The binder covers a largely hydrophobic stretch of β-sheet on ribosomal RNA-processing protein 43 from Triatominae, along with neighboring loops and one face of a helix. Every structure and binding outcome here is a prediction drawn from modeled complexes of the two proteins, not a measurement.

Target sequence: MDGQPEGDISEYVIRYINPRKHVKAYIDKDLRPHKSRRTLMNYRQIQANINVVKTADGSSIVKIGKTNVLCGVYVELVAPEDKTLNRGLIEVKTSVSDLSRLSSYVEEHVLNLPHCTSVLERLYSSVIDTNALSLNKGKMVWLVSIQIMCHKYDGGFWDSAVLAVYLALKTVKIPVMEYDEESKKFFMKGDLTIPMPLNYCPVSTTFGLFEGKLFTDLTLEEEVVVDTCITVITDKELILTFDKR

Starting binder sequence: MIVTVYMDKNGNVEIESPDATLEEAKDAFLEVINELISLLEALPPDPDDGKRKHIESALAAFKLDRKKFNEKYG

Computed backbone of the complex, before any changes:
Amino acid sequence: MDGQPEGDISEYVIRYINPRKHVKAYIDKDLRPHKSRRTLMNYRQIQANINVVKTADGSSIVKIGKTNVLCGVYVELVAPEDKTLNRGLIEVKTSVSDLSRLSSYVEEHVLNLPHCTSVLERLYSSVIDTNALSLNKGKMVWLVSIQIMCHKYDGGFWDSAVLAVYLALKTVKIPVMEYDEESKKFFMKGDLTIPMPLNYCPVSTTFGLFEGKLFTDLTLEEEVVVDTCITVITDKELILTFDKR
Amino acid sequence: MIVTVYMDKNGNVEIESPDATLEEAKDAFLEVINELISLLEALPPDPDDGKRKHIESALAAFKLDRKKFNEKYG
């Protein structure tokens, strides 16, 4: 066993038994508990690909550190119940497929998916230009269904999800529909498409506050021990959403 | 306590919380954004740090968010 440093084993045990003390030892030195000696304002590596779900109208996959988020976007023409709104409909669903080990504490107090879903649905109802998704004064509208699946979670749900949704939305091609007044039906106008109409280009940034120190892009290990976690979703200098937990 | 603040380009502002009253949410938002602004202002000056301009832009955005919030709820 000469190839295994004893420090790696001891560090693993301390991380498990007293995660706050482990994180504190790094933060006191203006460092993050990370092999690459991340600094307080240092972001993890981001990787992204588009058009990864062939059955979706738009899709992406985003990896921030070990966190891996898949987004599928689906568009469907529907007759809405509330025709007075005269705008497209937005639906967001989130899930984490590798949750068996994420404790109920994490699901309830660190990664609150019902809350995240509610905020994201409202955000994308503003980000998407829903006025451009209504046909014949709201008699038919596009329903945009956004599905966000986190395969592996190591912190940074907001940052990875917002990037994934934006990339997926940018890959969507919406069929151009033509109304025939005689038949009172909508028909596709050949192969013509338009891009998803967007009002904003949202970017999510997340901060942790820990004993009076501020740092960015938290891992799950950091998320469970910080005093406060703040996410801001911006388009350039405009803050679209500020979320504190 | 969870607190969320929404804004748009027209200056519309809304605050909500799934687990607090409106007054509790307002107080919590102002407490946190004031602390965030204070911590960012207290960062040591470093003219050679390429991240200084990014930090200054973020600080301006937070101050604008606070200003618009106070115009509606102050």

In the binder's first strand, V3, V5 and M7 form backbone hydrogen bonds with target K244, F242 and L240, respectively. Its second strand reaches target R122, and its helices rest against the sheet. Each mutant is built on, and compared with, the best design so far, initially this one.

Q: What's M1G/E14K likely to do to binding?

A: Likely diminish it greatly, and the mutant cannot be placed reliably on the target. Binder M1 normally hydrogen-bonds through its backbone to target K244, while binder E14 forms a salt bridge with target R122. Lysine may repel that arginine and glycine may loosen the terminus, but their effects are not separated.

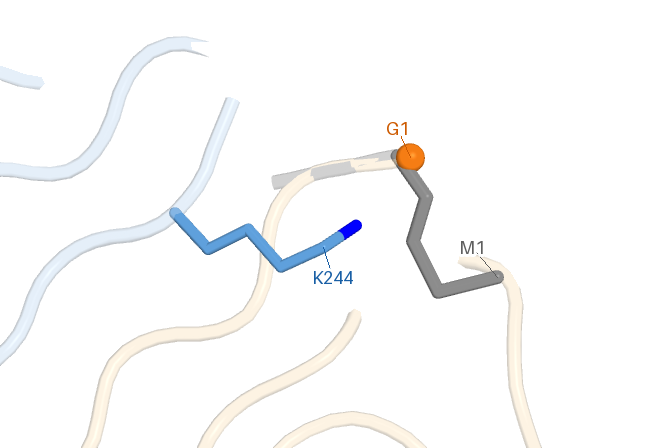
M1G beside target K244, with the old side chain in gray, the new in orange and target residues in blue. Only one of the repeated predictions is pictured each time, with dashes for its possible hydrogen bonds; the discussion ignores those that don't recur across predictions.

Q: I'm planning to introduce M7F/K9E. What happens to predicted binding?

A: It decreases. Binder F7 keeps the backbone bond to target L240 and adds contact with I239, which binder F62 stops touching. Binder E9 hydrogen-bonds to target Y200 but lacks lysine's packing against the ring. The lost packing may outweigh the gains.

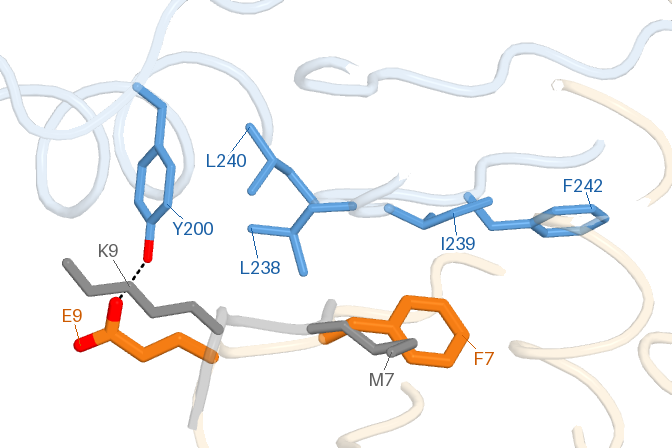
M7F/K9E with target Y200, I239 and L240.

Q: Could D8Y/A58I cost the binder some of its grip on the target?

A: No, the predicted grip tightens greatly, and this becomes the best design so far. Binder A58 has no lasting partner, whereas I58 reaches target T205 and F207, plausibly filling space over the sheet. Binder D8 only grazes the target, while Y8 hydrogen-bonds to its R122, and binder K9 loses target Y200. This mutant alone cannot divide the credit.

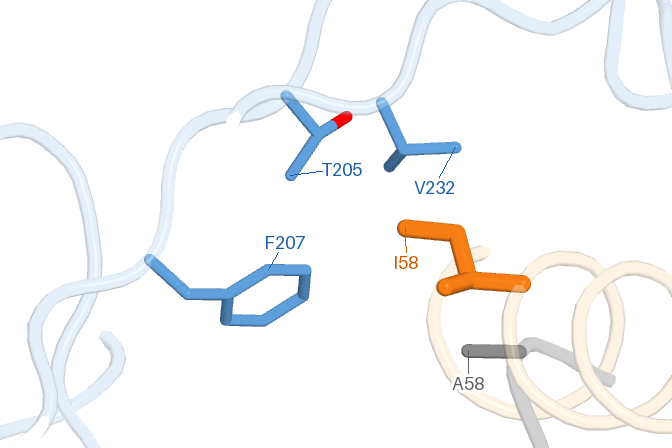
A58I with target T205, F207 and V232.

Q: What's V5T likely to do to binding?

A: Likely diminish it sharply, with no dependable model of the complex. Binder V5 pairs with target F242 in the middle of the strand. Threonine has nearly the same shape, so the probable trouble is a hydroxyl in nonpolar surroundings.

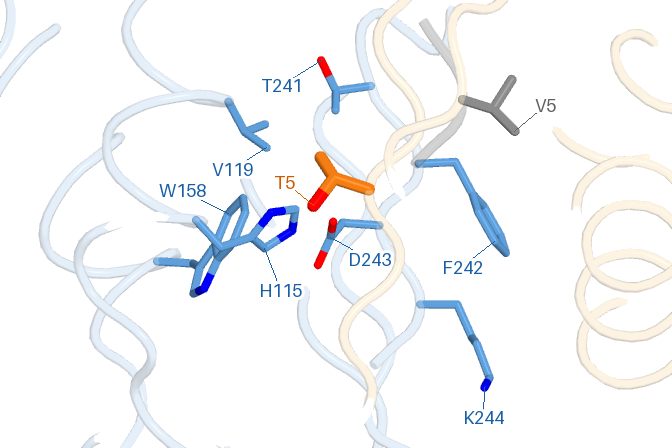
V5T laid onto the earlier design's pose, with target V119, T241 and F242.

Q: I'm planning to introduce Y6D/A61P. What happens to predicted binding?

A: It falls steeply, and the binder's position becomes uncertain. Binder Y6 lies against target R122 and T241, and binder A61 against target E237 and I239. Aspartate removes the ring and suits strands poorly, while proline disrupts helices, so either could be responsible.

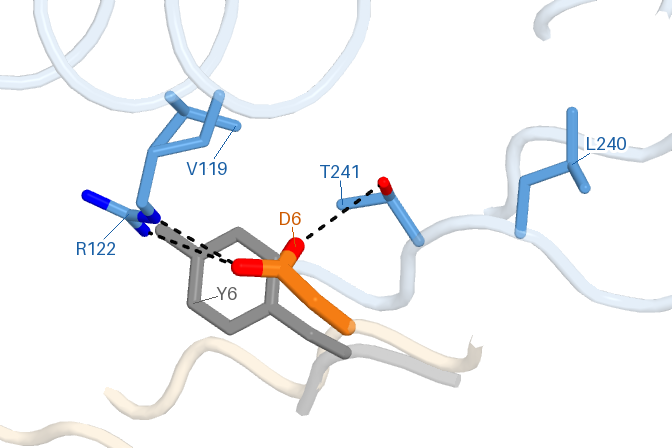
Y6D with target R122 and T241.

Q: Could T4Y/M7Y cost the binder some of its grip?

A: Yes, the modeled grip loosens greatly. Binder T4 touches target V119 and hydrogen-bonds to D243, but Y4 does neither. Binder Y7 spreads over target I239 through F242 without methionine's backbone bond to L240. Binder M1 and V3 also lose their bonds to target K244, suggesting that the added bulk pries the strands apart.

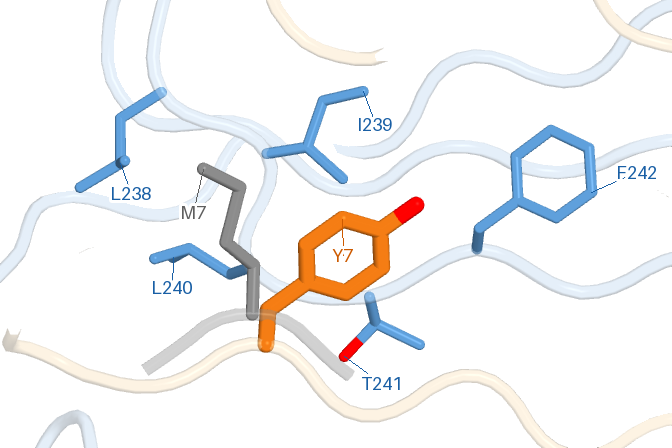
M7Y with target I239, L240, T241 and F242.

Q: What's F29I/S57Y likely to do to binding?

A: Likely diminish it severely. Binder F29 rests on target F242, which the smaller I29 hardly reaches. Binder Y57 lies against target K236 and E237 but forfeits serine's hydrogen bond to the K236 backbone. Binder L36 also leaves F242, so poorer coverage of that ring may contribute.

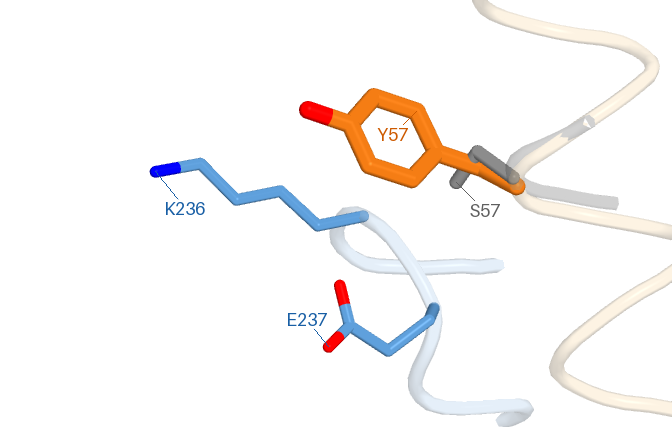
S57Y with target K236 and E237.

Q: I'm planning to introduce L36E/L40Y. What happens to predicted binding?

A: It drops sharply, and no trustworthy arrangement emerges. Binder L36 sits among target L209, I230 and F242, and binder L40 meets target L214. Burying a charge in this oily patch is probably costly, and tyrosine may crowd it.

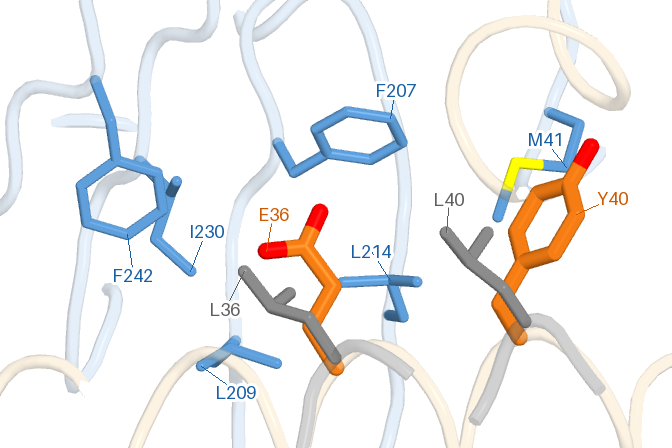
L36E/L40Y with target L209, L214, I230 and F242.

Q: Could M1W/E35Y weaken the binder's hold?

A: Yes, the predicted hold is far weaker, with no reliable placement. Beforehand, binder M1 bonds through its backbone to target K244, and binder E35 touches target L209. The rings may be hard to accommodate, but the contacts do not establish a cause.

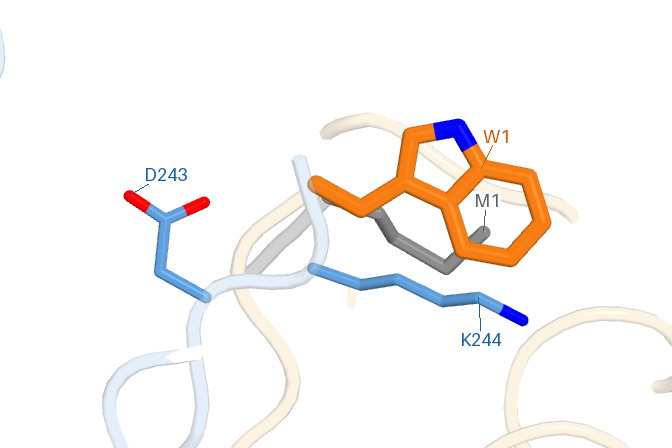
M1W with target D243 and K244.

Q: What's Y6T/S57K likely to do to binding?

A: Likely diminish it greatly. Binder T6 only skims target R122, where tyrosine lies snugly, and binder Y8 and E14 lose their polar links to that arginine. Binder K57 touches target E237 but gives up serine's bond to K236. Either set of losses could matter.

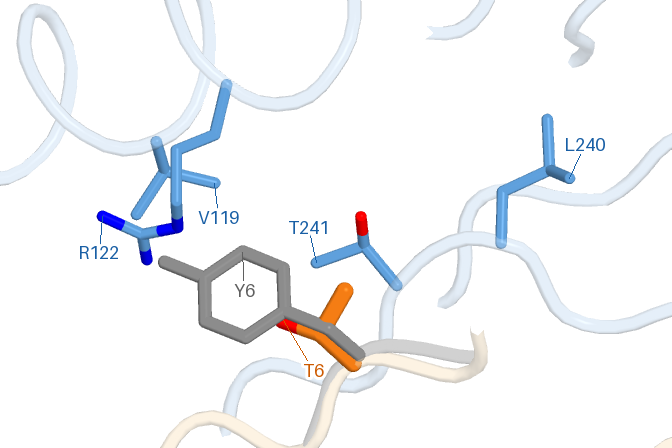
Y6T with target R122, L240 and T241.

Q: I'm planning to introduce E16Y/D65A. What happens to predicted binding?

A: It increases, and both replacements join the best design so far. Binder Y16 gives up glutamate's salt bridge to target R122 without finding a stable partner. Binder A65 touches target I239 as aspartate does, and may suit it better by being uncharged. Elsewhere, binder T4 bonds to target H115 and binder K9 again touches target Y200. Neither replacement can be credited alone.

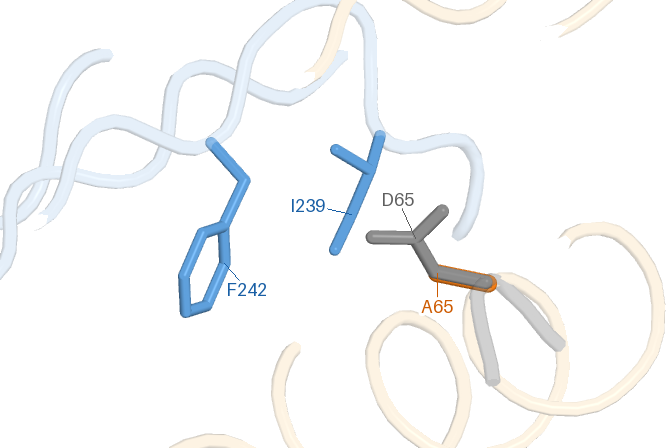
D65A with target I239 and F242.

Q: Could I2L/T4M cost the binder some of its grip?

A: Yes, the computed grip loosens greatly. Binder L2 retains contact with target H115 and adds R245. Binder M4 touches H115 but loses threonine's hydrogen bonds to target H115 and D243 and its contact with V119. The backbone bond from binder M7 to target L240 also disappears, suggesting disturbed strand pairing.

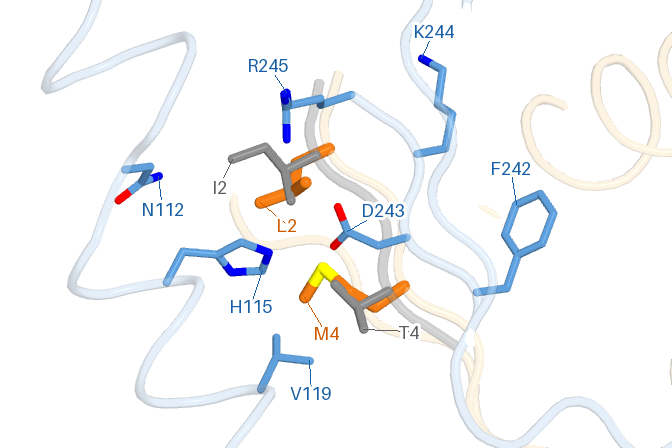
I2L/T4M with target H115, V119, D243 and R245.

Q: What's I2V likely to do to binding?

A: Likely diminish it. Binder I2 leans on target H115, while valine, one carbon smaller, scarcely reaches it. Isoleucine's extra reach appears useful, though contact with target F242 also shifts from binder I33 to V32.

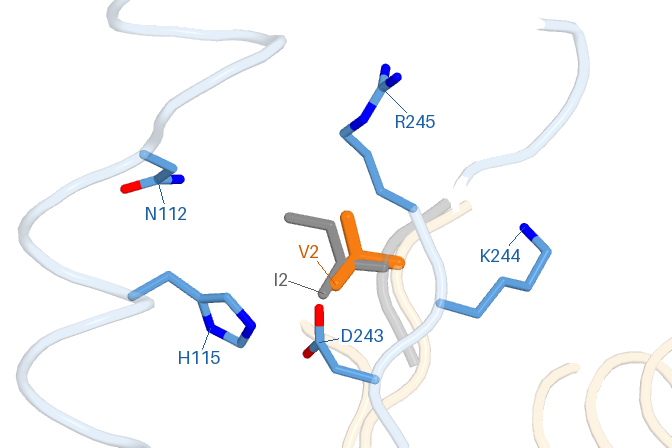
I2V with target H115 and K244.

Q: I'm planning to introduce V3Q. What happens to predicted binding?

A: It decreases greatly. Binder Q3 hydrogen-bonds to target H115, displacing the contacts of binder I2 and T4 there. Backbone pairing with target K244 passes from binder position 3 to T4, which suggests that the strand slips out of register.

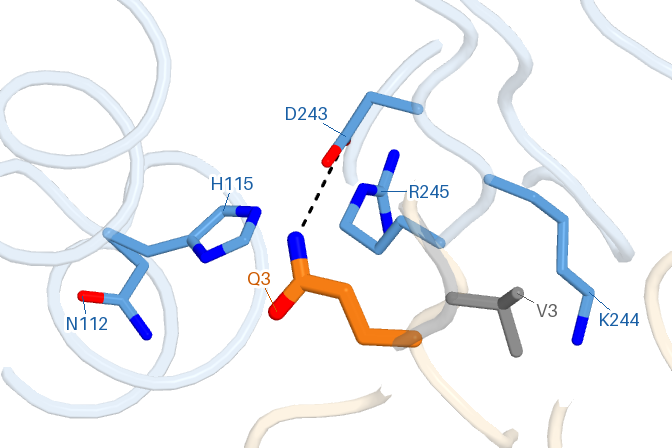
V3Q with target H115 and K244.

Q: Could V5S/A61M weaken the binder's hold?

A: Yes, the predicted hold is far weaker, and the bound arrangement is uncertain. Serine, like threonine earlier, makes binder position 5 polar where it pairs with target F242. Methionine may also be too long for the spot where binder A61 meets target E237 and I239.

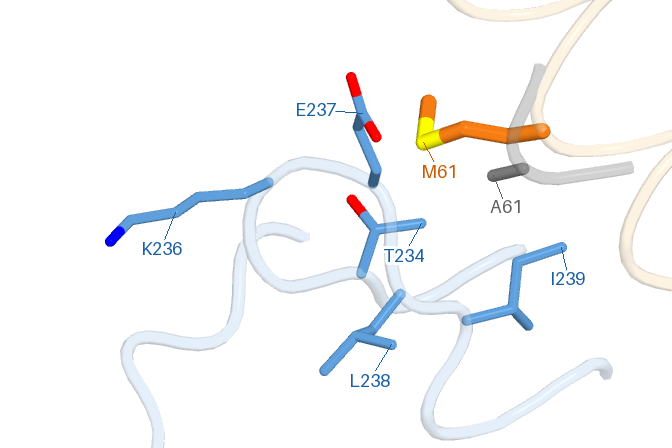
A61M with target E237 and I239.

Q: What's M1L/F29W likely to do to binding?

A: Likely diminish it. Binder L1 keeps the backbone bond to target K244, and binder W29 covers target F242 as phenylalanine does. These unchanged contacts leave the decline unexplained.

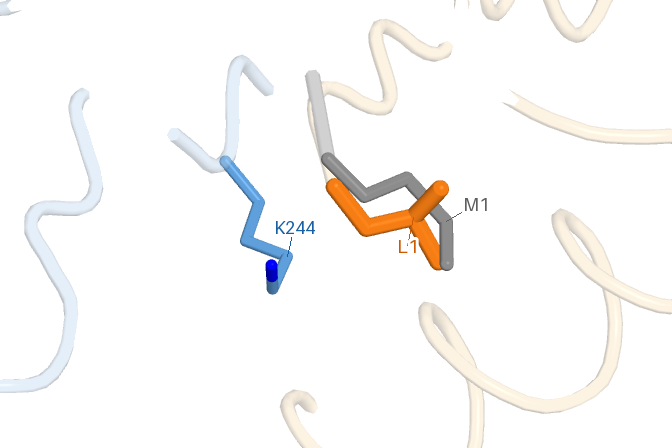
M1L with target K244.

Q: I'm planning to introduce Y8D. What happens to predicted binding?

A: It increases, and the restored aspartate is kept. Binder D8 loses tyrosine's hydrogen bond to target R122 and only brushes Y200 and L238, so the contacts do not explain the gain. The result does suggest that A58I drives the benefit of D8Y/A58I.

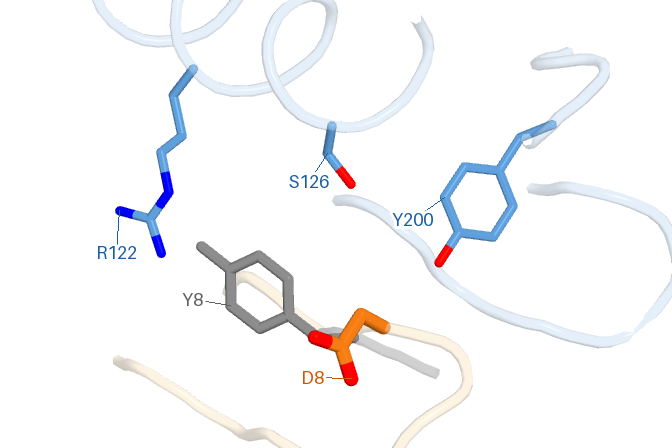
Y8D with target R122, S126 and Y200.

The best design overall carries E16Y/A58I/D65A and is predicted to bind far better than the start, with a confidently modeled interface.

Its sequence: MIVTVYMDKNGNVEIYSPDATLEEAKDAFLEVINELISLLEALPPDPDDGKRKHIESILAAFKLARKKFNEKYG

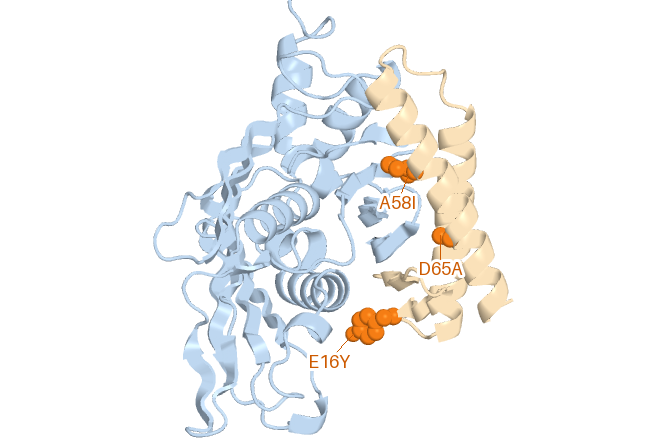
The final complex, with the target in pale blue, the binder in pale orange and the E16Y/A58I/D65A side chains as orange spheres.

Against this target, the predictions favor a binder strand paired in register with target L240, F242 and K244. On the binder, that means valines at 3 and 5, methionine at 7, isoleucine at 2 to reach target H115, and a small hydrogen-bonding threonine at 4 beside target D243. Target R122 is served by an aromatic ring at binder position 6 and an acid at 14, while aspartate is preferred to tyrosine at 8.

Over the sheet, the predictions favor hydrophobic coverage: binder F29, L36 and F62 around target F242, binder L40 on target L214, and binder I58 against target T205 and F207. Small side chains appear to suit binder positions 57, 61 and 65. Although many replacements are tested only in pairs, the models argue against polar residues at binder positions 3 and 5, a charge at 36, proline in the second helix, and added bulk along the paired strand.